The target is a bacterial DUF1858 domain-containing protein.

Target sequence: MKVLDLKKSLKEIVEEHPEVLDIMKELGFNEIVKPGMINTVGRVMTIPKGALMRGIDLDKIKETFKSKGFEIKD

Starting nanobody, numbered sequentially along the chain: EVQLVESGGGLVQAGGSLRLSCAASGSIDDDDVLGWYRQAPGKQRVVVASIIDDILKIYSNSVKGRFTISRDNAKNTVYLQMNSLKPEDTAVYYCWLLTSEDEQYWGQGTQVTVSS

Structure prediction before any mutation:
């Protein structure tokens, strides 16, 4: 079972689950998924924060991750 | 508690420019997200631009290339430079802060009206 902890930084999530990068690209997060950005801004970025910055519905993001086999932990 | 105060709104002809400012009452950390939302009459409040650190700036497609967001943490201020304004940009513009603890704060809004 893969767990997506929404309180973790994006960098931490990607280190635990590298496939998260491709899922984030699919959701429209093209800037943050670049290696230079992941190692800098990714240390303080979370998925809810990124959703708010882009005006994307967090529930839609959660549903996408659930469909990829993740359990969501808030 | 953080208070946000917008300024710089007004009436401008299409093609013109305005610069919005938003002063925060408390310290702003690099990890805080600052941004601008807008709400046109009868519409939902939508994101226009957001910034975290001085590194990542995100713009809605409708304003990309015309608007520039910036921040000055020493002055606890975020700015929105709005160029090539269109009637469709007419809205109340709200300053927005998302803290590292996921608390959201909103300004009272400043009216921007773009006449044709």
């Amino acid at each position: 079972m893969k767990v997506l902890d929404l309180k973790k930084s994006l960098k931490e999530i990607v280190e635990e689950h590298p496939e998260v990068l491709d899922i984030m690209k699919e959701l429209g997060f093209n800037e943050i998924v670049k290696p230079g950005m992941i190692n800098t801004v990714g240390r303080v970025m979370t998925i809810p924060k990124g959703a708010l910055m882009r005006g994307i519905d967090l529930d839609k993001i959660k549903e996408t991750f659930k469909s990829k086999g993740f359990e969501i932990k808030d | 508690e953080v208070q946000l105060v917008e300024s710089g709104g007004g009436l401008v002809q299409a093609g013109g420019s305005l610069r919005l400012s938003c002063a925060a009452s408390g310290s702003i950390d690099d990890d805080d997200v600052l941004g601008w939302y807008r709400q046109a009459p009868g519409k939902q409040r939508v994101v226009v631009a957001s910034i975290i650190d001085d590194i990542l700036k995100i713009y809605s497609n409708s304003v990309k290339g015309r608007f520039t967001i910036s921040r000055d943490n020493a002055k606890n201020t975020v700015y929105l430079q709005m160029n090539s304004l269109k009637p469709e940009d007419t809205a109340v513009y709200y300053c927005w802060l998302l803290t590292s603890e996921d608390e959201q704060y909103w300004g009272q809004g400043t009216q921007v009206t773009v006449s044709s």

All structures and effects on binding are computed predictions, not measurements.

## Round 1: positions 50 and 98

For S to W at position 50 with L to N at position 98, predicted binding is sharply down. In the starting nanobody, S50 in CDR2 lies against target M53 and hydrogen-bonds to its backbone, while L98 in CDR3 contacts target K49 and L52. The variant has no reliable bound pose. Tryptophan may crowd a tight site, and asparagine may remove useful nonpolar contact.

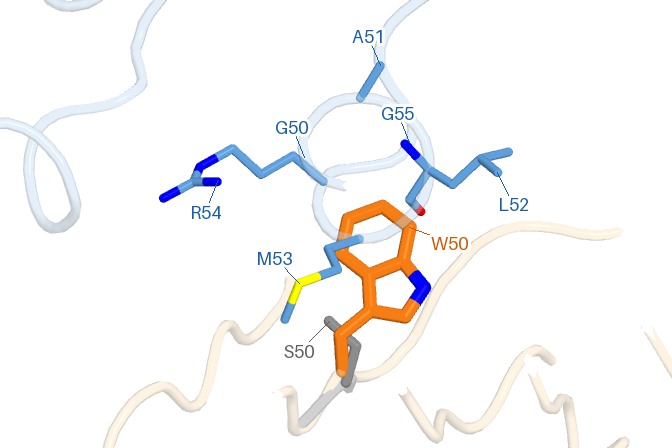
S to W at position 50, overlaid on the parent pose near target L52, M53 and R54, with the old side chain gray, the new one orange and target residues blue. The close-ups each come from a single predicted structure, whose polar contacts are dashed; the text counts only contacts that most of the models share.

## Round 2: positions 100 and 102

With S to P at position 100 and D to S at position 102, modelled binding deteriorates relative to the parent sequence. Both original CDR3 residues graze target K49; P100 still does, but S102 makes no consistent contact. Binder I58 gains contact with target E31, and binder W96 with target M53, so the contacts do not readily explain the decline.

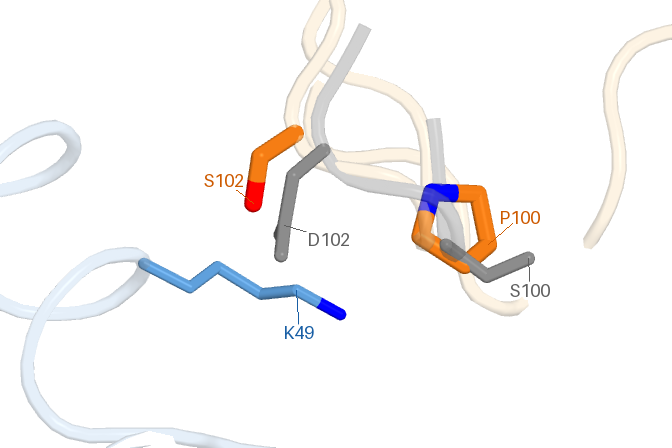
S to P at position 100 and D to S at position 102, with target K49.

## Round 3: positions 52 and 56

Changing I to L at position 52 and L to F at position 56 seems to do little to predicted binding, and the parent sequence is retained. In CDR2, residue 52 trades target M45 for V41 while keeping M53. Binder F56 keeps target V41 and reaches E31, I32, M45 and M53, but both it and binder I55 lose target M37. These gains and losses may cancel.

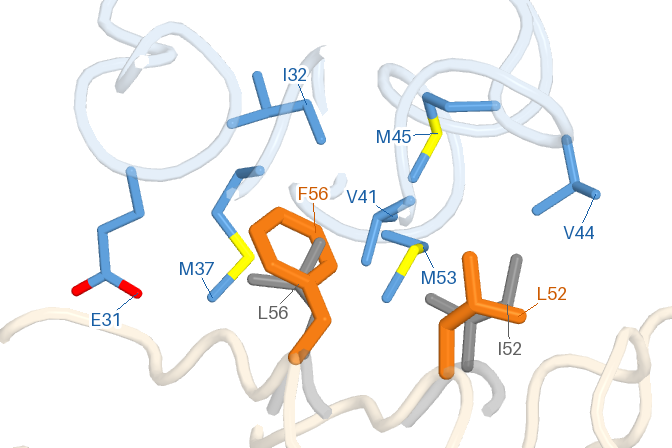
I to L at position 52 and L to F at position 56, with target E31, I32, M37, V41, M45 and M53.

## Round 4: positions 33 and 52

For V to K at position 33 with I to E at position 52, computed binding is far weaker. Binder V33 in CDR1 originally rests against target K49 and M53, and binder I52 against target M45 and M53. The variant cannot be placed with confidence. Both new charges are plausibly costly to bury against methionine, and the added lysine may also repel target K49.

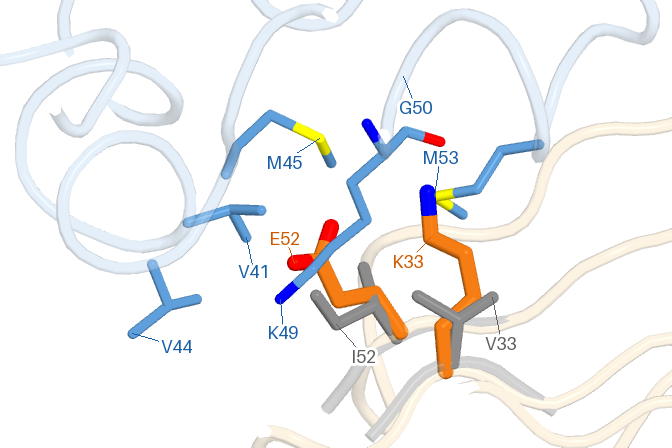
V to K at position 33 and I to E at position 52, overlaid on the parent pose near target M45, K49 and M53.

## Round 5: positions 33 and 52

With V to T at position 33 and I to E at position 52, predicted binding falls far below that of the parent sequence. No dependable pose replaces the original packing around target M45, K49 and M53. Threonine is uncharged and close to valine in shape, which casts suspicion on the glutamate shared with round 4, although threonine's hydroxyl may carry its own cost.

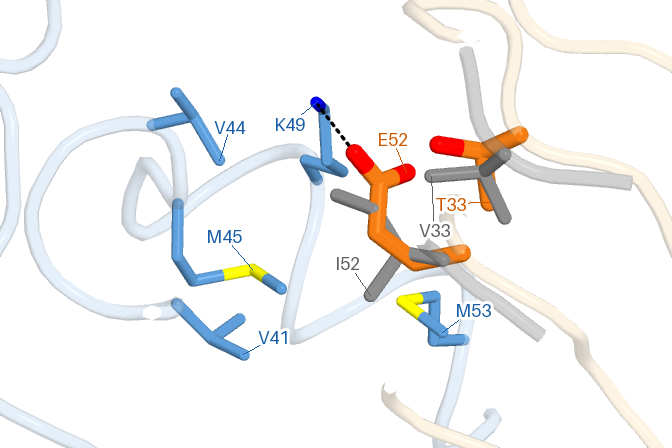
V to T at position 33 and I to E at position 52, with target M45, K49 and M53.

## Round 6: positions 52 and 56

Changing I to T at position 52 and L to V at position 56 is predicted to hurt binding severely. The parent residues cover a hydrophobic patch of target M37, V41, M45 and M53, whereas the variant's placement is uncertain. Both replacements are smaller and threonine is more polar, so they may cover this patch poorly.

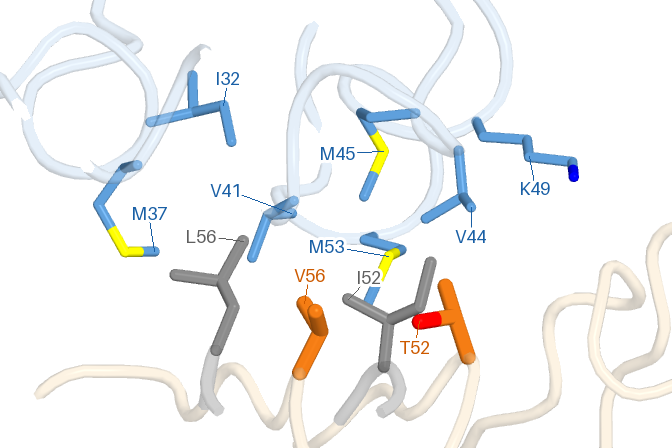
I to T at position 52 and L to V at position 56, with target M37, V41, M45 and M53.

## Round 7: positions 31 and 33

For D to K at position 31 with V to T at position 33, modelled binding is steeply down. In the parent's CDR1, D31 meets target V44 and V33 meets target K49 and M53; the variant yields no trustworthy pose. Charge reversal near target K49 or added polarity beside target M53 could be responsible, but the effects are not separated.

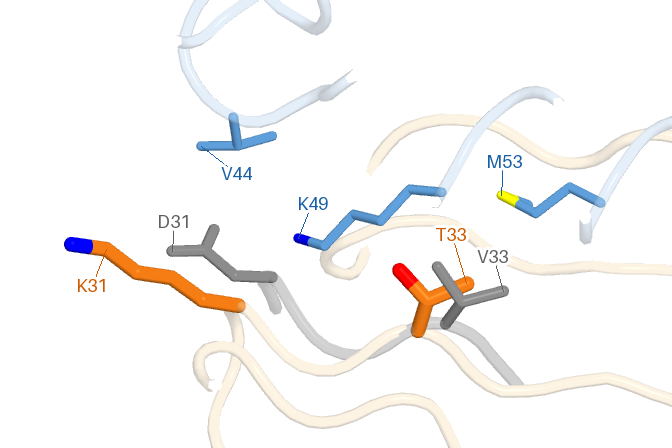
D to K at position 31 and V to T at position 33, with target V44, K49 and M53.

## Round 8: positions 55 and 56

With I to Q at position 55 and L to I at position 56, expected binding weakens relative to the parent sequence. Both original CDR2 side chains sit against target M37 and V41, and their replacements cannot be reliably located on the target. Glutamine may be too polar for this surface, while isoleucine branches closer to the backbone than leucine and may fit differently.

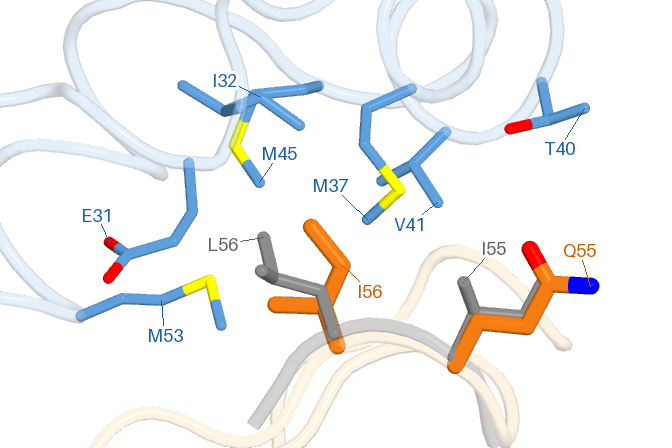
I to Q at position 55 and L to I at position 56, with target M37 and V41.

## Round 9: positions 31 and 104

Changing D to G at position 31 and Q to E at position 104 seems to hurt predicted binding. Binder residue 31 gives up its contact with target V44 and forms a backbone hydrogen bond to target K49. Residue 104 in CDR3 only brushes target L52 in either form. The new bond may not make up for lost packing and greater loop flexibility, though the glutamate could also contribute.

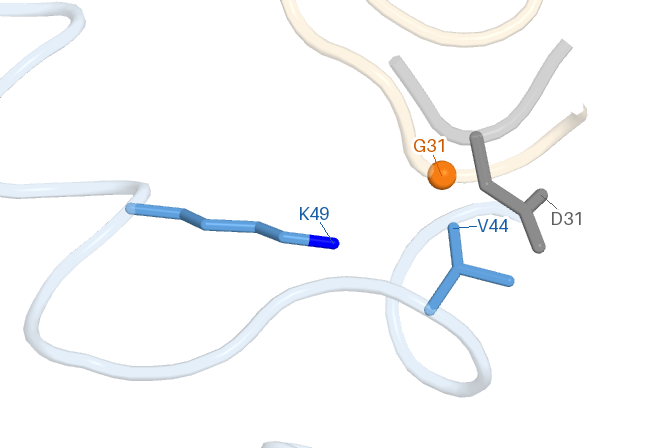
D to G at position 31, with target V44 and K49.

## Round 10: positions 50 and 100

For S to D at position 50 with S to G at position 100, computed binding drops sharply. The parent's S50 hydrogen-bonds to the backbone of target M53, whereas its S100 only skims target K49. No convincing pose emerges for the variant. Together with round 1, this suggests that position 50 has little tolerance for charge or bulk, although neither round changes it alone.

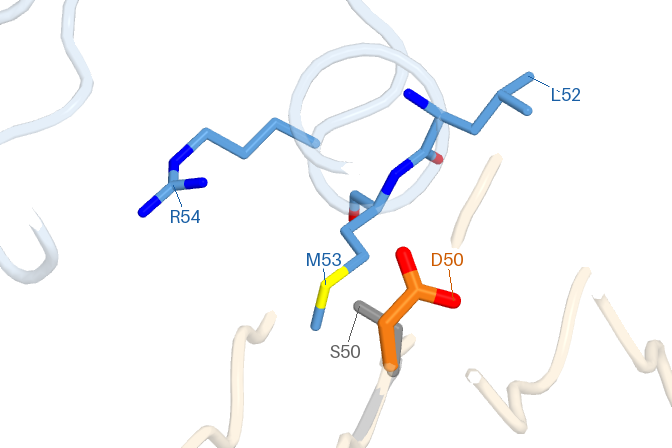
S to D at position 50, overlaid on the parent pose near target L52, M53 and R54.

## Round 11: positions 52 and 53

With I to L at position 52 and D to R at position 53, predicted binding improves over the parent sequence. Binder L52 again shifts from target M45 to V41 while keeping M53. Next to it in CDR2, R53 reaches target V44, whereas the aspartate had no consistent partner, and binder I58 gains contact with target M53.

Arginine's long aliphatic stem may extend coverage of the hydrophobic surface. The same leucine brings no net gain in round 3, which hints that arginine matters, but the accompanying phenylalanine there clouds the comparison. Both substitutions are carried forward.

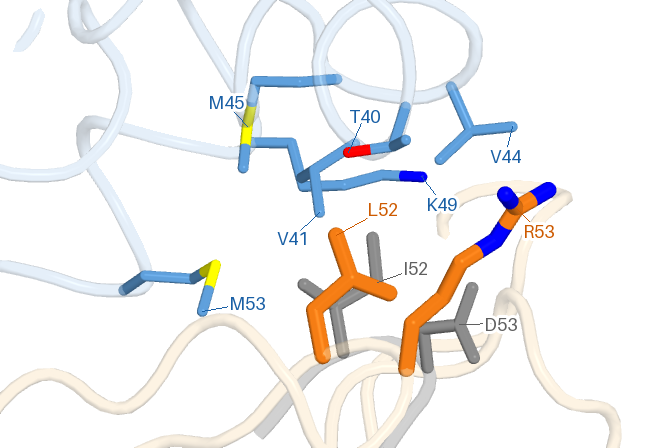
I to L at position 52 and D to R at position 53, with target V41, V44, M45 and M53.

## Round 12: positions 50 and 52

Changing S to Y at position 50 and L to F at position 52 is expected to hurt binding greatly. Both parent residues contact target M53, and the leucine also touches target V41. The variant has no well-defined pose. Aromatic rings may overcrowd this site, and tyrosine is unlikely to place its hydroxyl where serine bonds to the target backbone.

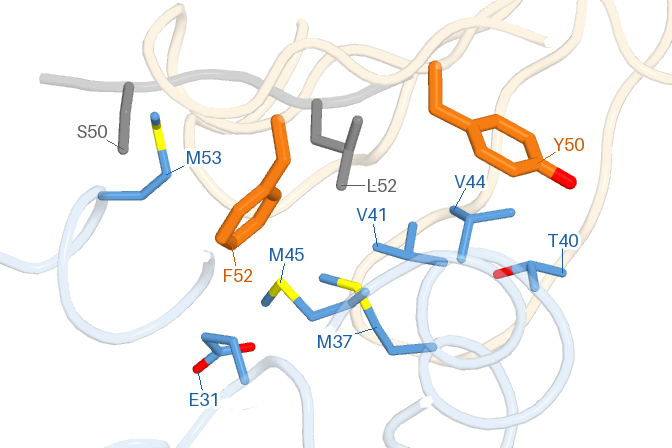
S to Y at position 50 and L to F at position 52, with target V41, M45 and M53.

## Round 13: positions 52 and 53

For L to D at position 52 with R to M at position 53, modelled binding is down. Binder D52 keeps target M53 but loses V41. Binder residue 53 moves from target V44 to V41, and binder D31 also loses target V44. A carboxylate against methionine and reduced coverage of target V44 are both plausible causes.

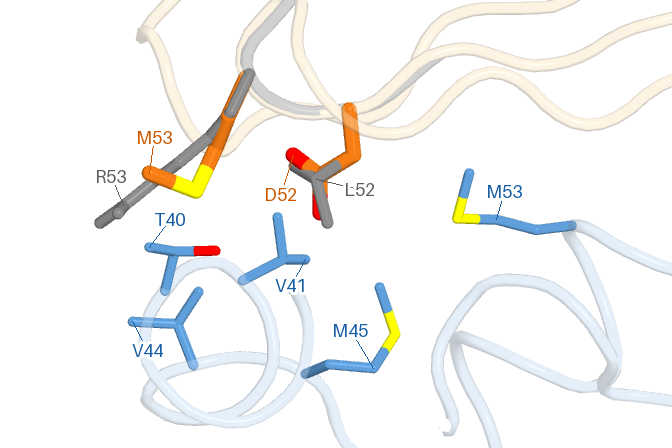
L to D at position 52 and R to M at position 53, with target V41, V44 and M53.

## Round 14: positions 33 and 100

With V to I at position 33 and S to T at position 100, computed binding improves over the parent sequence. Binder I33 retains valine's partners, target K49 and M53, and T100 remains in marginal contact with target K49. Binder L52 loses target M53. No new contact explains the gain, though the larger isoleucine may fill the space beside target M53 more completely. Both substitutions enter the parent sequence.

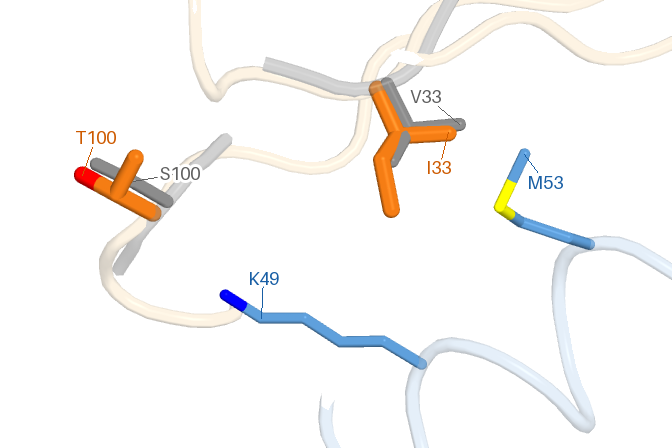
V to I at position 33 and S to T at position 100, with target K49 and M53.

## Round 15: positions 56 and 99

Changing L to M at position 56 and T to D at position 99 appears to weaken predicted binding. In the current parent, L56 contacts target E31, M37, V41 and M53; methionine exchanges M37 and M53 for target I32 and M45. In CDR3, residue 99 loses its light contact with target K49, while Q104 settles against target L52. Methionine's flexibility or the new charge may be costly, but the contacts do not identify the cause.

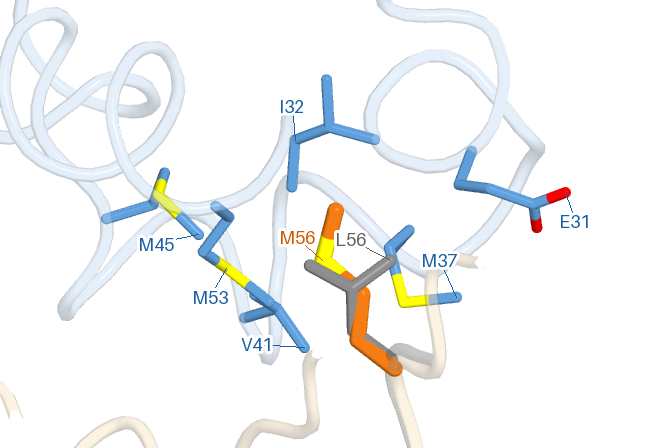
L to M at position 56, with target E31, I32, M37, V41, M45 and M53.

## Round 16: positions 33 and 58

For I to V at position 33 with I to T at position 58, expected binding is down. Residue 33 still meets target K49 and M53, and binder L52 regains target M53. In CDR2, residue 58 exchanges packing against target M53 and R54 for a hydrogen bond to the M53 backbone. Both substitutions remove nonpolar bulk near this methionine, a loss that the new contacts apparently do not offset. Neither is kept.

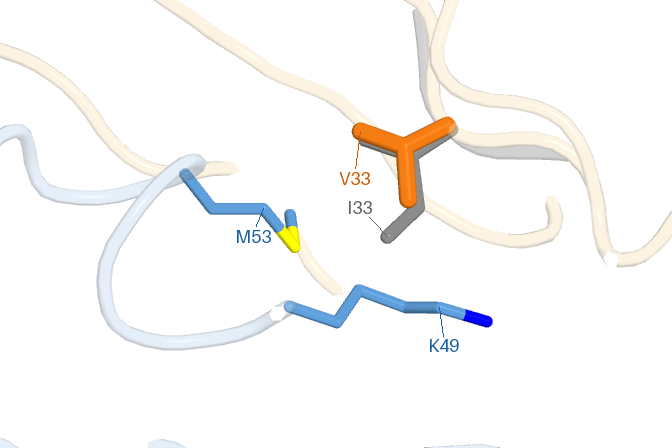
I to V at position 33, with target K49 and M53.

## Final design and target preferences

The best design is the one from round 14. It carries V to I at position 33, I to L at position 52, D to R at position 53 and S to T at position 100. Its predicted binding is far better than that of the starting nanobody, with moderate confidence in the modelled interface.

Final sequence: EVQLVESGGGLVQAGGSLRLSCAASGSIDDDDILGWYRQAPGKQRVVVASILRDILKIYSNSVKGRFTISRDNAKNTVYLQMNSLKPEDTAVYYCWLLTTEDEQYWGQGTQVTVSS

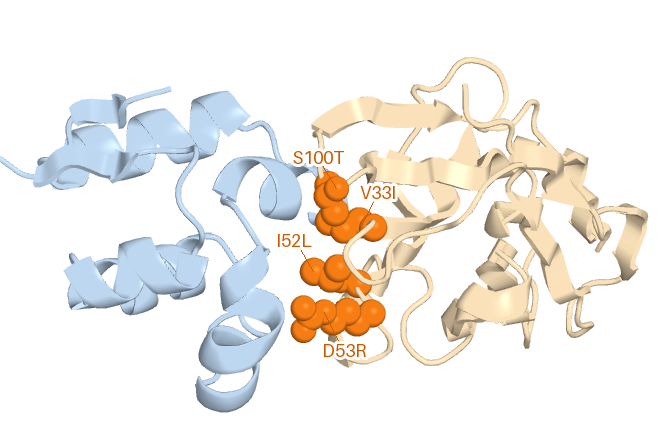
The final complex, with the target pale blue, the binder pale orange and side chains that differ from the start shown as orange spheres.

The predictions favor aliphatic side chains over the target's largely helical, methionine-rich face. Binder I33 covers target K49 and M53, and binder I58 covers target M53 and R54. Binder L52, I55 and L56 gather around target V41, with I55 and L56 also reaching target M37. In CDR3, W96 and L98 lie against target L52.

Hydrogen bonds accompany this packing, from binder S50 to the backbone of target M53 and from framework Y37 to the backbone of target L52. Position 50 appears to suit a small, neutral hydrogen-bonding residue, while Y37 and W96 are never varied and are supported only by their contacts. At the edge, the favored design keeps D31 against target V44 and includes R53 and T100, although neither of the latter is tested alone or is among the main final contacts.

Because every round pairs substitutions, preferences at single positions remain inferences. With that limit, the predictions argue against bulk or charge at binder position 50, polar or charged residues at 33, 52, 55, 58 and 98, and lysine or glycine at 31. They favor close nonpolar packing around target V41 and M53, and show no benefit from variants that trade packing for a new hydrogen bond.